Mutating a minibinder against a Lactobacillus hamsteri TetR protein

An arginine stood out among the aromatic and aliphatic residues of this site, offering both a charge to pair with and a long stem to pack against. It belonged to the target, the Transcriptional regulator TetR C-terminal Firmicutes type domain-containing protein from Lactobacillus hamsteri.

Target sequence: MAFNKNNKIAINNYCCVANISRLKFYNFFGSGLTGFFGYVLERQIKSSFSKHNHISKIFDSSLDEIAEYSDVYLQMFEQTTCAQHNEIRKKVRKALFEALKEYCFNKKGISSTVLDSVVENIYNDLFAWIVRGCEYDKNEVYRAIKVHFPILHGHRCDD

Starting binder, 65 residues: MEEKIMKLFKKIEKDKDLSEEDLEEMRELIAELAKKNKNSFLVRLLRWIFKVFSGFYPKDFYFKQ

In silico complex, binder last:
Amino acid sequence: MAFNKNNKIAINNYCCVANISRLKFYNFFGSGLTGFFGYVLERQIKSSFSKHNHISKIFDSSLDEIAEYSDVYLQMFEQTTCAQHNEIRKKVRKALFEALKEYCFNKKGISSTVLDSVVENIYNDLFAWIVRGCEYDKNEVYRAIKVHFPILHGHRCDD
Amino acid sequence: MEEKIMKLFKKIEKDKDLSEEDLEEMRELIAELAKKNKNSFLVRLLRWIFKVFSGFYPKDFYFKQ
Repeated sequence: MAFNKNNKIAINNYCCVANISRLKFYNFFGSGLTGFFGYVLERQIKSSFSKHNHISKIFDSSLDEIAEYSDVYLQMFEQTTCAQHNEIRKKVRKALFEALKEYCFNKKGISSTVLDSVVENIYNDLFAWIVRGCEYDKNEVYRAIKVHFPILHGHRCDD
Repeated sequence: MEEKIMKLFKKIEKDKDLSEEDLEEMRELIAELAKKNKNSFLVRLLRWIFKVFSGFYPKDFYFKQ
């Protein structure tokens, strides 16, 4: 149990590291980091869902990509303030919600409240992994995400 | 070079897209930067962006170029 990586500790490290590196990123992004990073992540989500037709493959391949570029993901989040992260979080959750909703479309629908909860949990699991530099195995993250697959595969679509 | 990188990032933020010509220019820029240091953070960042945006174009386009 790594409680020293709880939400309070992670936020503090996140903000401090971002401040140190921010001057280099301002040479490339100006004040547009939230728009840039948020859009690139949104595009990645859309691309992942277009490349595979199975939810397990979508997340497995996405975890591989995040792990491969863990330094990029970590640095991009470390460059954001807490307010900027909240904006990125909203954009990413919206994109993931829409992609999962479309994935479930050919089955009877999932409640929007349930789907929003699933999206929130998936985002939190991914973010916790990323801000630790993807230090633990991707399969631990995959197992946490996999918990939601029965809900997405049609357990709620039987009506 | 830095000016080219800044123009690229601003275009992504503003236009929400990169053309095939932009991706080719980006590939050349990555190659130039990698000559100095293949594993620099900037090179890895640009490669990640390239992978994200090139996923919407046929892969044979990038092997022909």

All structures and binding effects described here were predicted by computer, and none was measured at the bench.

That arginine, target Arg43, began in a salt bridge with binder Asp17. The binder's first helix lay against target Phe28, Phe29 and Phe36. Its third helix set Trp48 among target Val40, Leu41, Tyr69, Val72 and Tyr73, and brought its own Val52, Phe53 and Phe56 against the arginine. Every mutation below was made in the binder and judged against the current lead, initially the starting sequence.

Design 1. Valine in place of both Met6 and Phe41 was predicted to weaken binding. In the first helix, Val6 kept target Phe28 but lost Asn27. In the third, Val41 touched target Tyr14 instead of Val72 and Gln75, and binder Lys51 lost its salt bridge to target Glu68. Valine may have lacked the necessary reach, though the two mutations were not tested separately.

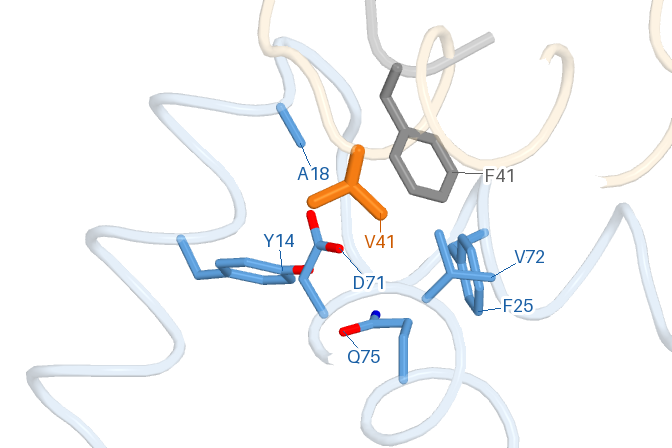
Valine in place of Phe41 near target Tyr14, Val72 and Gln75, with the old side chain gray, the new one orange and target residues blue. Only one of the repeated predictions is pictured each time, with dashes for its possible hydrogen bonds; the text follows the consensus of the predictions, so the two can differ.

Design 2. Valine in place of Ile49, in the third helix, was predicted to strengthen binding. Isoleucine had rested on target Phe36, whereas valine only grazed Phe36 and Val40. Binder Leu45 now reached Phe36, although binder Lys16 lost a backbone hydrogen bond to target Arg43. The smaller side chain perhaps let the helix settle better against the ring. This became the current lead.

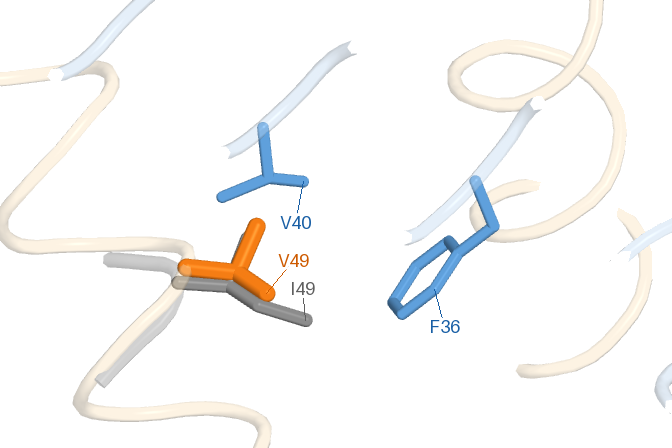
Valine in place of Ile49 beside target Phe36 and Val40, with the old binder overlaid on the new pose.

Design 3. With tyrosine in place of Phe56, binding was predicted to weaken greatly. The phenylalanine, late in the third helix, had lain against target Arg43, but tyrosine found no lasting partner. Binder Glu13 also left target Gly32, and binder Leu45 left target Phe36. The added hydroxyl may have been hard to accommodate.

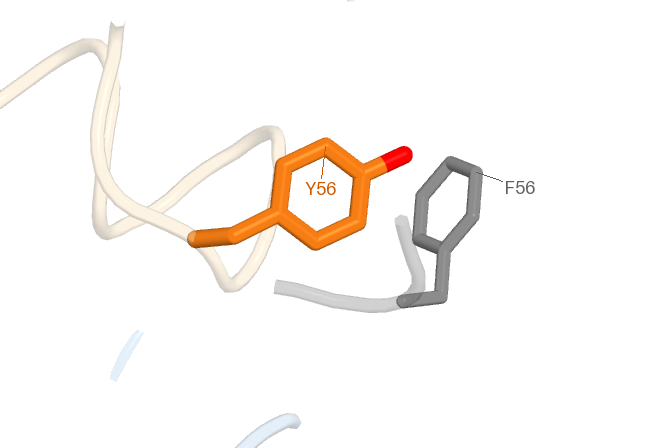
Tyrosine in place of Phe56, with the old binder overlaid on the new pose and no target residue near enough to draw.

Design 4. Tryptophan in place of Phe9, together with tyrosine in place of Phe41, was predicted to weaken binding sharply. In the first helix, Trp9 held target Phe36 but traded Phe28 for Phe29. Tyr41 kept target Val72 and Gln75 and added Phe25. However, binder Glu13 and Leu45 lost their packing, suggesting that one or both larger rings disturbed the surrounding fit.

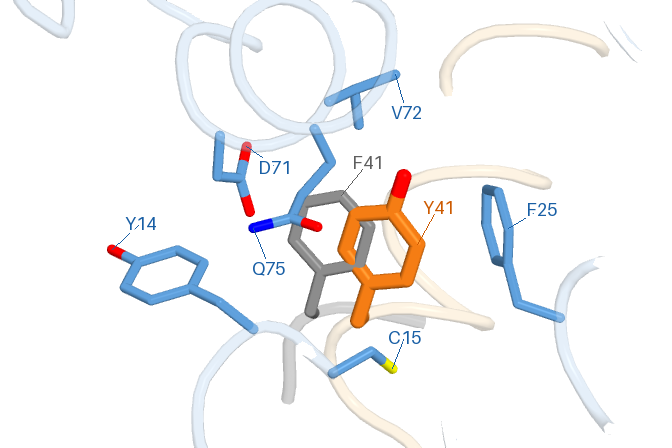
Tyrosine in place of Phe41, shown with target Phe25, Val72 and Gln75.

Design 5. Tyrosine in place of Trp48 brought a large predicted weakening of binding. It preserved the hydrogen bond to target Tyr73 but no longer reached target Phe37 or Leu41, and the binder shifted position. The hydrogen bond alone seemed insufficient, with the broad indole ring probably needed to fill this hydrophobic pocket.

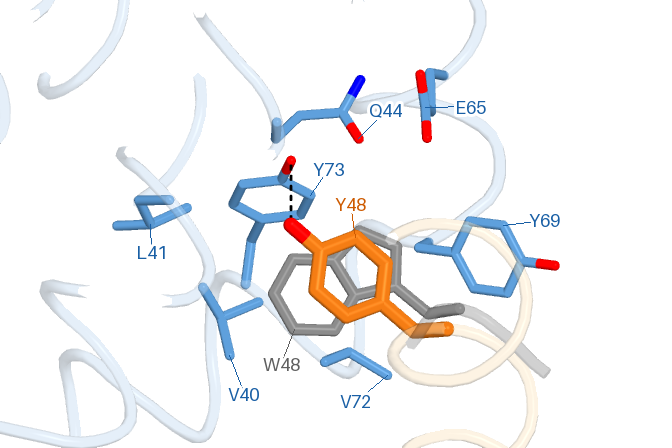
Tyrosine in place of Trp48 among target Val40, Leu41, Tyr69, Val72 and Tyr73.

Design 6. Isoleucine in place of Met6 was predicted to leave binding about the same. Either hydrophobic side chain could lean on target Phe28. Binder Ile5 and Leu42 also gained contact with that ring, and binder Leu45 with target Phe29, without evident benefit. The current lead kept its methionine.

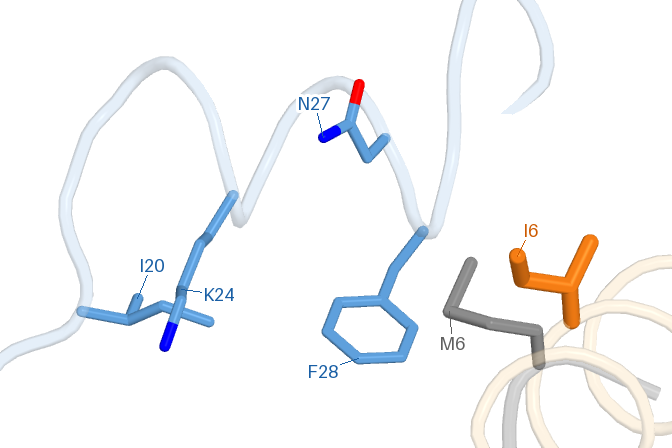
Isoleucine in place of Met6 near target Lys24, Asn27 and Phe28.

Design 7. Alanine in place of Val52 was predicted to weaken binding. From the third helix, valine had touched target Val40, Arg43 and Gln44, and alanine fell short of Val40. That lost hydrophobic contact was a plausible cause, although binder Lys51 also switched its salt bridge from target Glu68 to Glu65.

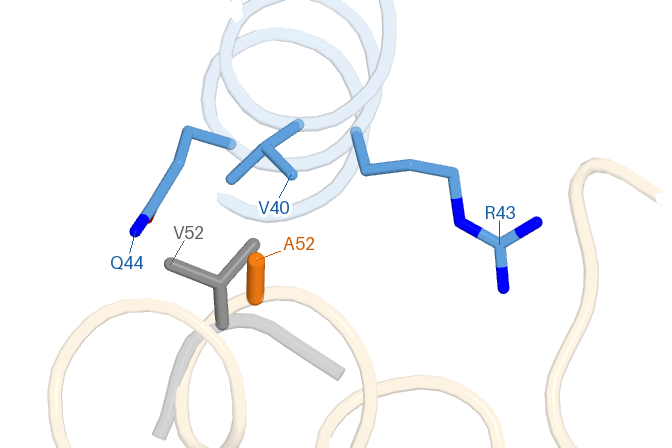
Alanine in place of Val52 facing target Val40, Arg43 and Gln44.

Design 8. With proline in place of Ile12, predicted binding weakened. Proline retained target Phe36 and added Tyr39, but neighbouring binder Glu13 came away from target Gly32 and Gly35. Proline lacks the backbone hydrogen-bond donor that a helix uses, so it may have distorted the first helix.

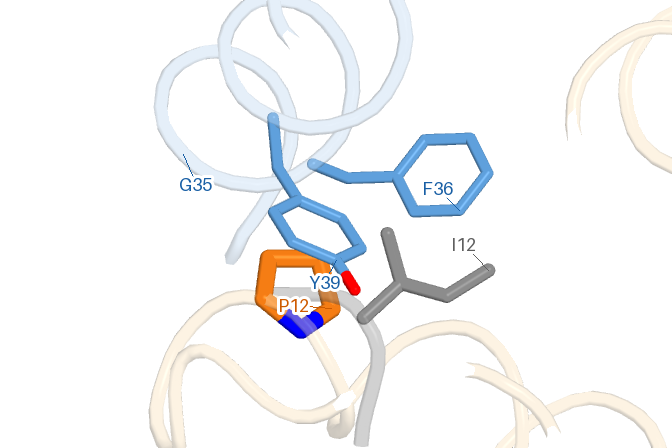
Proline in place of Ile12 near target Gly35, Phe36 and Tyr39, with the old binder overlaid on the new pose.

Design 9. Threonine in place of Ile12 and valine in place of Phe53 were together predicted to weaken binding severely. Thr12 still met target Phe36 and added Tyr39. Phe53 had spanned target Tyr39, Val40 and Arg43, while valine merely brushed Tyr39. A new salt bridge from binder Asp15 to target Arg43 did not compensate. The missing ring looked the likelier cause, but the more polar threonine could have contributed.

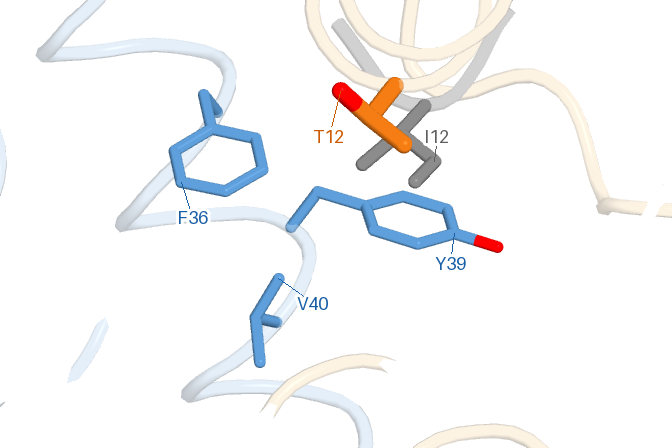
Threonine in place of Ile12 beside target Phe36, Tyr39 and Val40.

Design 10. Isoleucine in place of Val52 was predicted to weaken binding. It met target Val40, Arg43 and Gln44 just as valine had, so its own contacts did not explain the result. Elsewhere, binder Trp48 gained target Met76 and binder Leu45 lost target Phe36, hinting that the extra carbon nudged the helix.

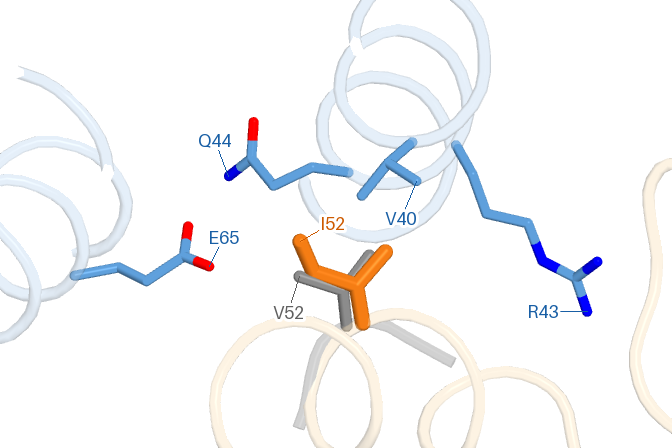
Isoleucine in place of Val52, shown with target Val40, Arg43 and Gln44.

Design 11. Putting tyrosine in place of Lys51 weakened predicted binding. Both side chains lay against target Glu65, but the neutral ring could not replace lysine's salt bridge to target Glu68. The binder moved, and its Trp48 gained a hydrogen bond to Glu65. This acidic patch seemed to suit a positive charge on the third helix.

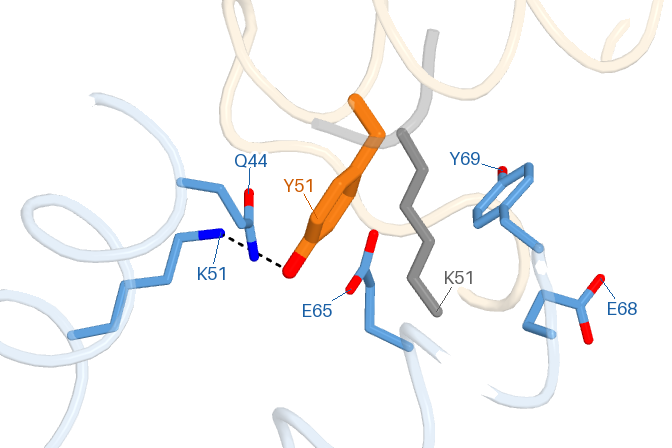
Tyrosine in place of binder Lys51 near target Glu65, Glu68 and Tyr69.

Design 12. Lysine in place of Phe41 was predicted to weaken binding. It kept target Gln75 and reached Asn13 but gave up Val72. New contacts from binder Leu42 and Leu45 to target Tyr14 did not make up the difference. A flexible, charged chain was probably a poorer partner for Val72 than a nonpolar ring.

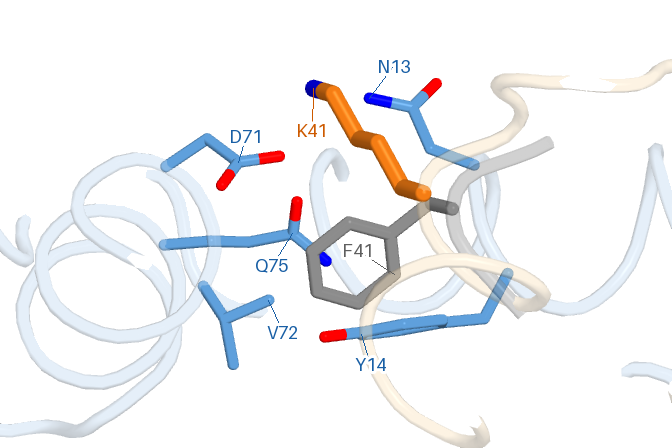
Lysine in place of Phe41 among target Asn13, Tyr14, Val72 and Gln75.

Design 13. With leucine in place of Trp48, binding was predicted to weaken greatly. Leucine kept target Tyr69, Val72 and Tyr73 and touched Glu65, but lost Phe37, Val40, Leu41 and the hydrogen bond to Tyr73. Binder Val52 also lost target Val40. As in design 5, a smaller residue seemed unable to span the pocket.

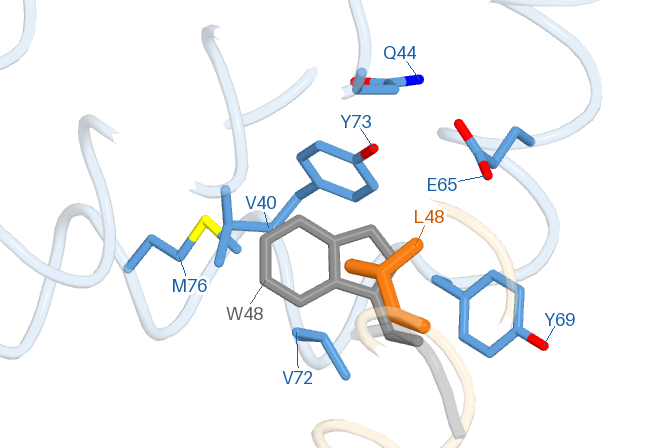
Leucine in place of Trp48 among target Val40, Glu65, Tyr69, Val72 and Tyr73.

Design 14. Isoleucine in place of Phe56 was predicted to weaken binding. The contact with target Arg43 disappeared without a stable replacement, the binder shifted, and its Leu45 came off target Phe36. Hydrophobicity alone apparently did not suffice, and isoleucine's branch next to the backbone may have given it the wrong shape.

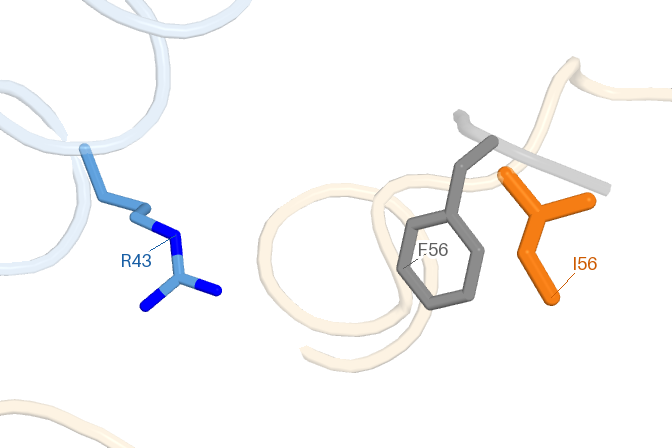
Isoleucine in place of Phe56, shown with target Arg43.

Design 15. Serine in place of Leu42, combined with tyrosine in place of Val49, was predicted to weaken binding drastically. Both third-helix residues had made only glancing contacts, Leu42 with target Ile20 and Val49 with target Phe36 and Val40. The new binder could not be placed reliably, leaving no contacts to interpret. Crowding by tyrosine would fit design 2, but that remained a guess, and serine could have shared the blame.

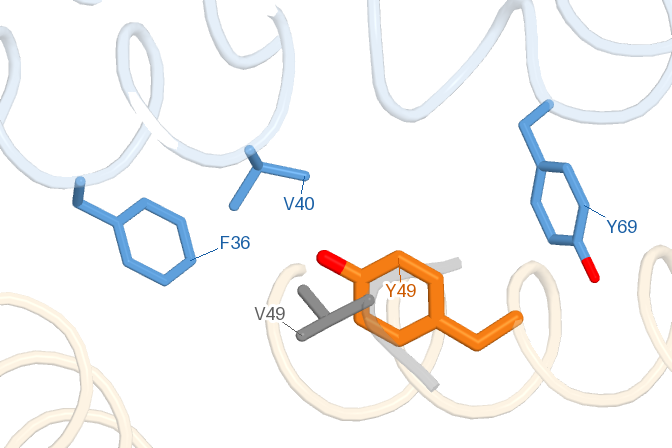
Tyrosine in place of Val49 near target Phe36, Val40 and Tyr69, with the variant overlaid on the earlier design's pose.

Design 16. Serine in place of Asp15, in the loop after the first helix, was predicted to strengthen binding. Aspartate had rested on target Tyr39 with its negative charge close to target Glu42. Serine kept the Tyr39 contact and, being neutral, probably relieved that repulsion. Binder Leu45 also gained target Phe29, while binder Glu13 lost target Gly35. This became the current lead, carrying Ser15 and Val49.

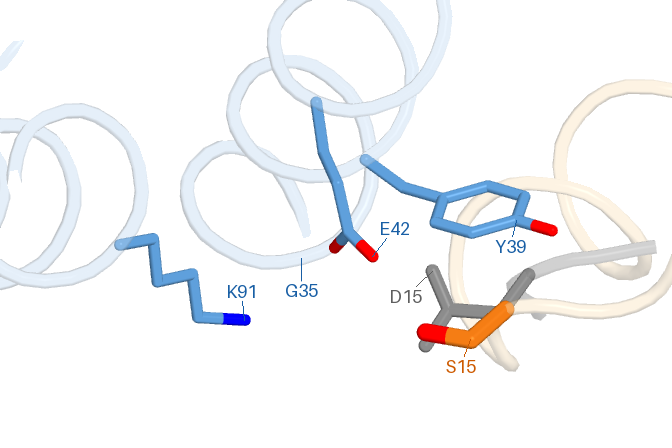
Serine in place of Asp15 near target Gly35, Tyr39 and Glu42.

Design 17. With tyrosine in place of Leu42, predicted binding weakened. Leucine had no consistent partner in the current lead, whereas tyrosine reached target Ile20, and binder Arg44 gained packing against target Asp71. These gains left the result unexplained, and showed that added contact did not guarantee a better prediction.

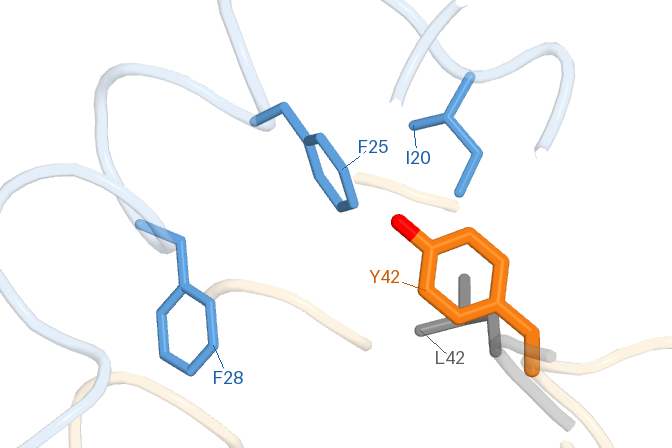
Tyrosine in place of Leu42 beside target Ile20, Phe25 and Phe28.

Design 18. Leucine in place of Val52 was predicted to weaken binding sharply. It retained target Gln44 but lost Val40 and Arg43, despite being larger. Taken with alanine and isoleucine, this suggested a closely fitted spot where either adding or removing carbon carried a cost.

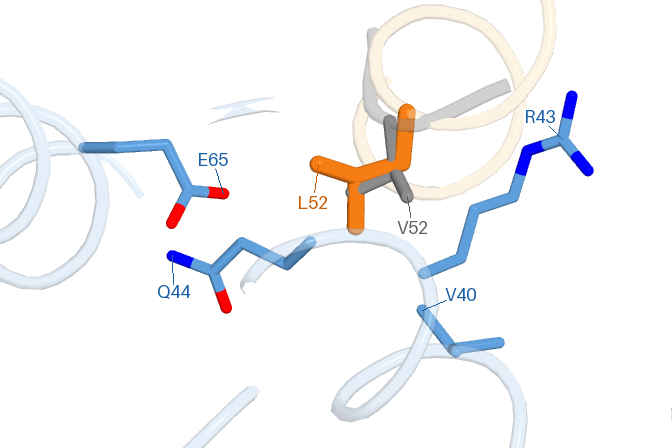
Leucine in place of Val52 near target Val40, Arg43 and Gln44.

Design 19. Tyrosine in place of Phe50 and leucine in place of Phe56 were together predicted to strengthen binding. Position 50, in the third helix, made no persistent target contact with either ring. Leu56 lay against target Arg43, Lys46 and Ser47, just as phenylalanine had in the current lead. The contacts therefore did not explain the gain, and neither mutation could be credited alone. Both were carried forward.

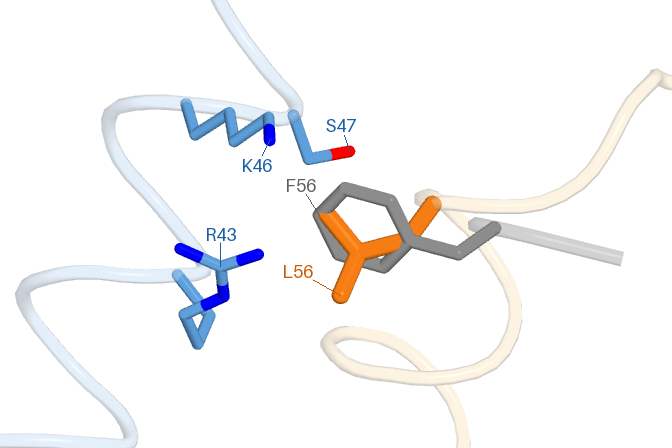
Leucine in place of Phe56 beside target Arg43, Lys46 and Ser47.

Design 19 was the best overall. With Ser15, Val49, Tyr50 and Leu56, it was predicted to bind far more strongly than the starting binder, and its interface was modelled with confidence.

Final sequence: MEEKIMKLFKKIEKSKDLSEEDLEEMRELIAELAKKNKNSFLVRLLRWVYKVFSGLYPKDFYFKQ

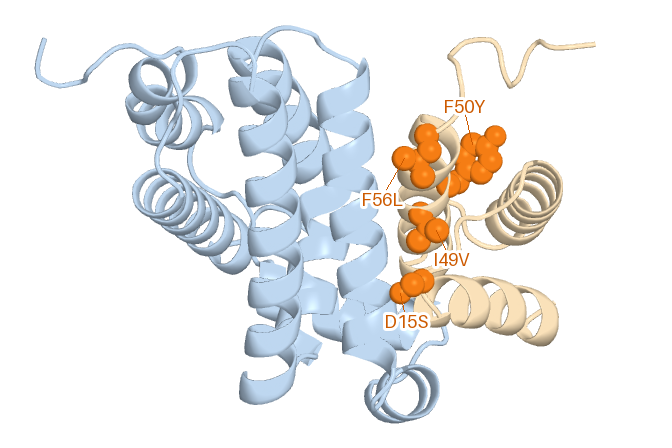
The whole final complex, with the target pale blue, the binder pale orange and the side chains that differ from the start as orange spheres.

For this target, the predictions favored a closely fitted hydrophobic face on the binder's third helix. Its centre was tryptophan at 48, reaching target Phe37 and Leu41 while hydrogen bonding to Tyr73. Around it they favored valine at 49 and 52 and phenylalanine at 41. Phenylalanine at 53, and leucine at 56 alongside tyrosine at 50, were supported only by paired mutations. On the first helix, binder Met6, Phe9 and Ile12 covered the target's phenylalanine patch, with isoleucine serving about equally at 6.

At the edges, the predictions favored matching the target's charges: binder Lys51 opposite target Glu68, and neutral binder Ser15 near target Glu42. The final model also paired binder Glu2, Asp17 and Arg44 with target Lys24, Arg43 and Asp71, respectively, though these were never mutated. The changes to avoid, by the same predictions, were shrinking binder residue 48, resizing 52, putting proline at 12, and placing tyrosine at 42 or 51, or tyrosine or isoleucine at 56.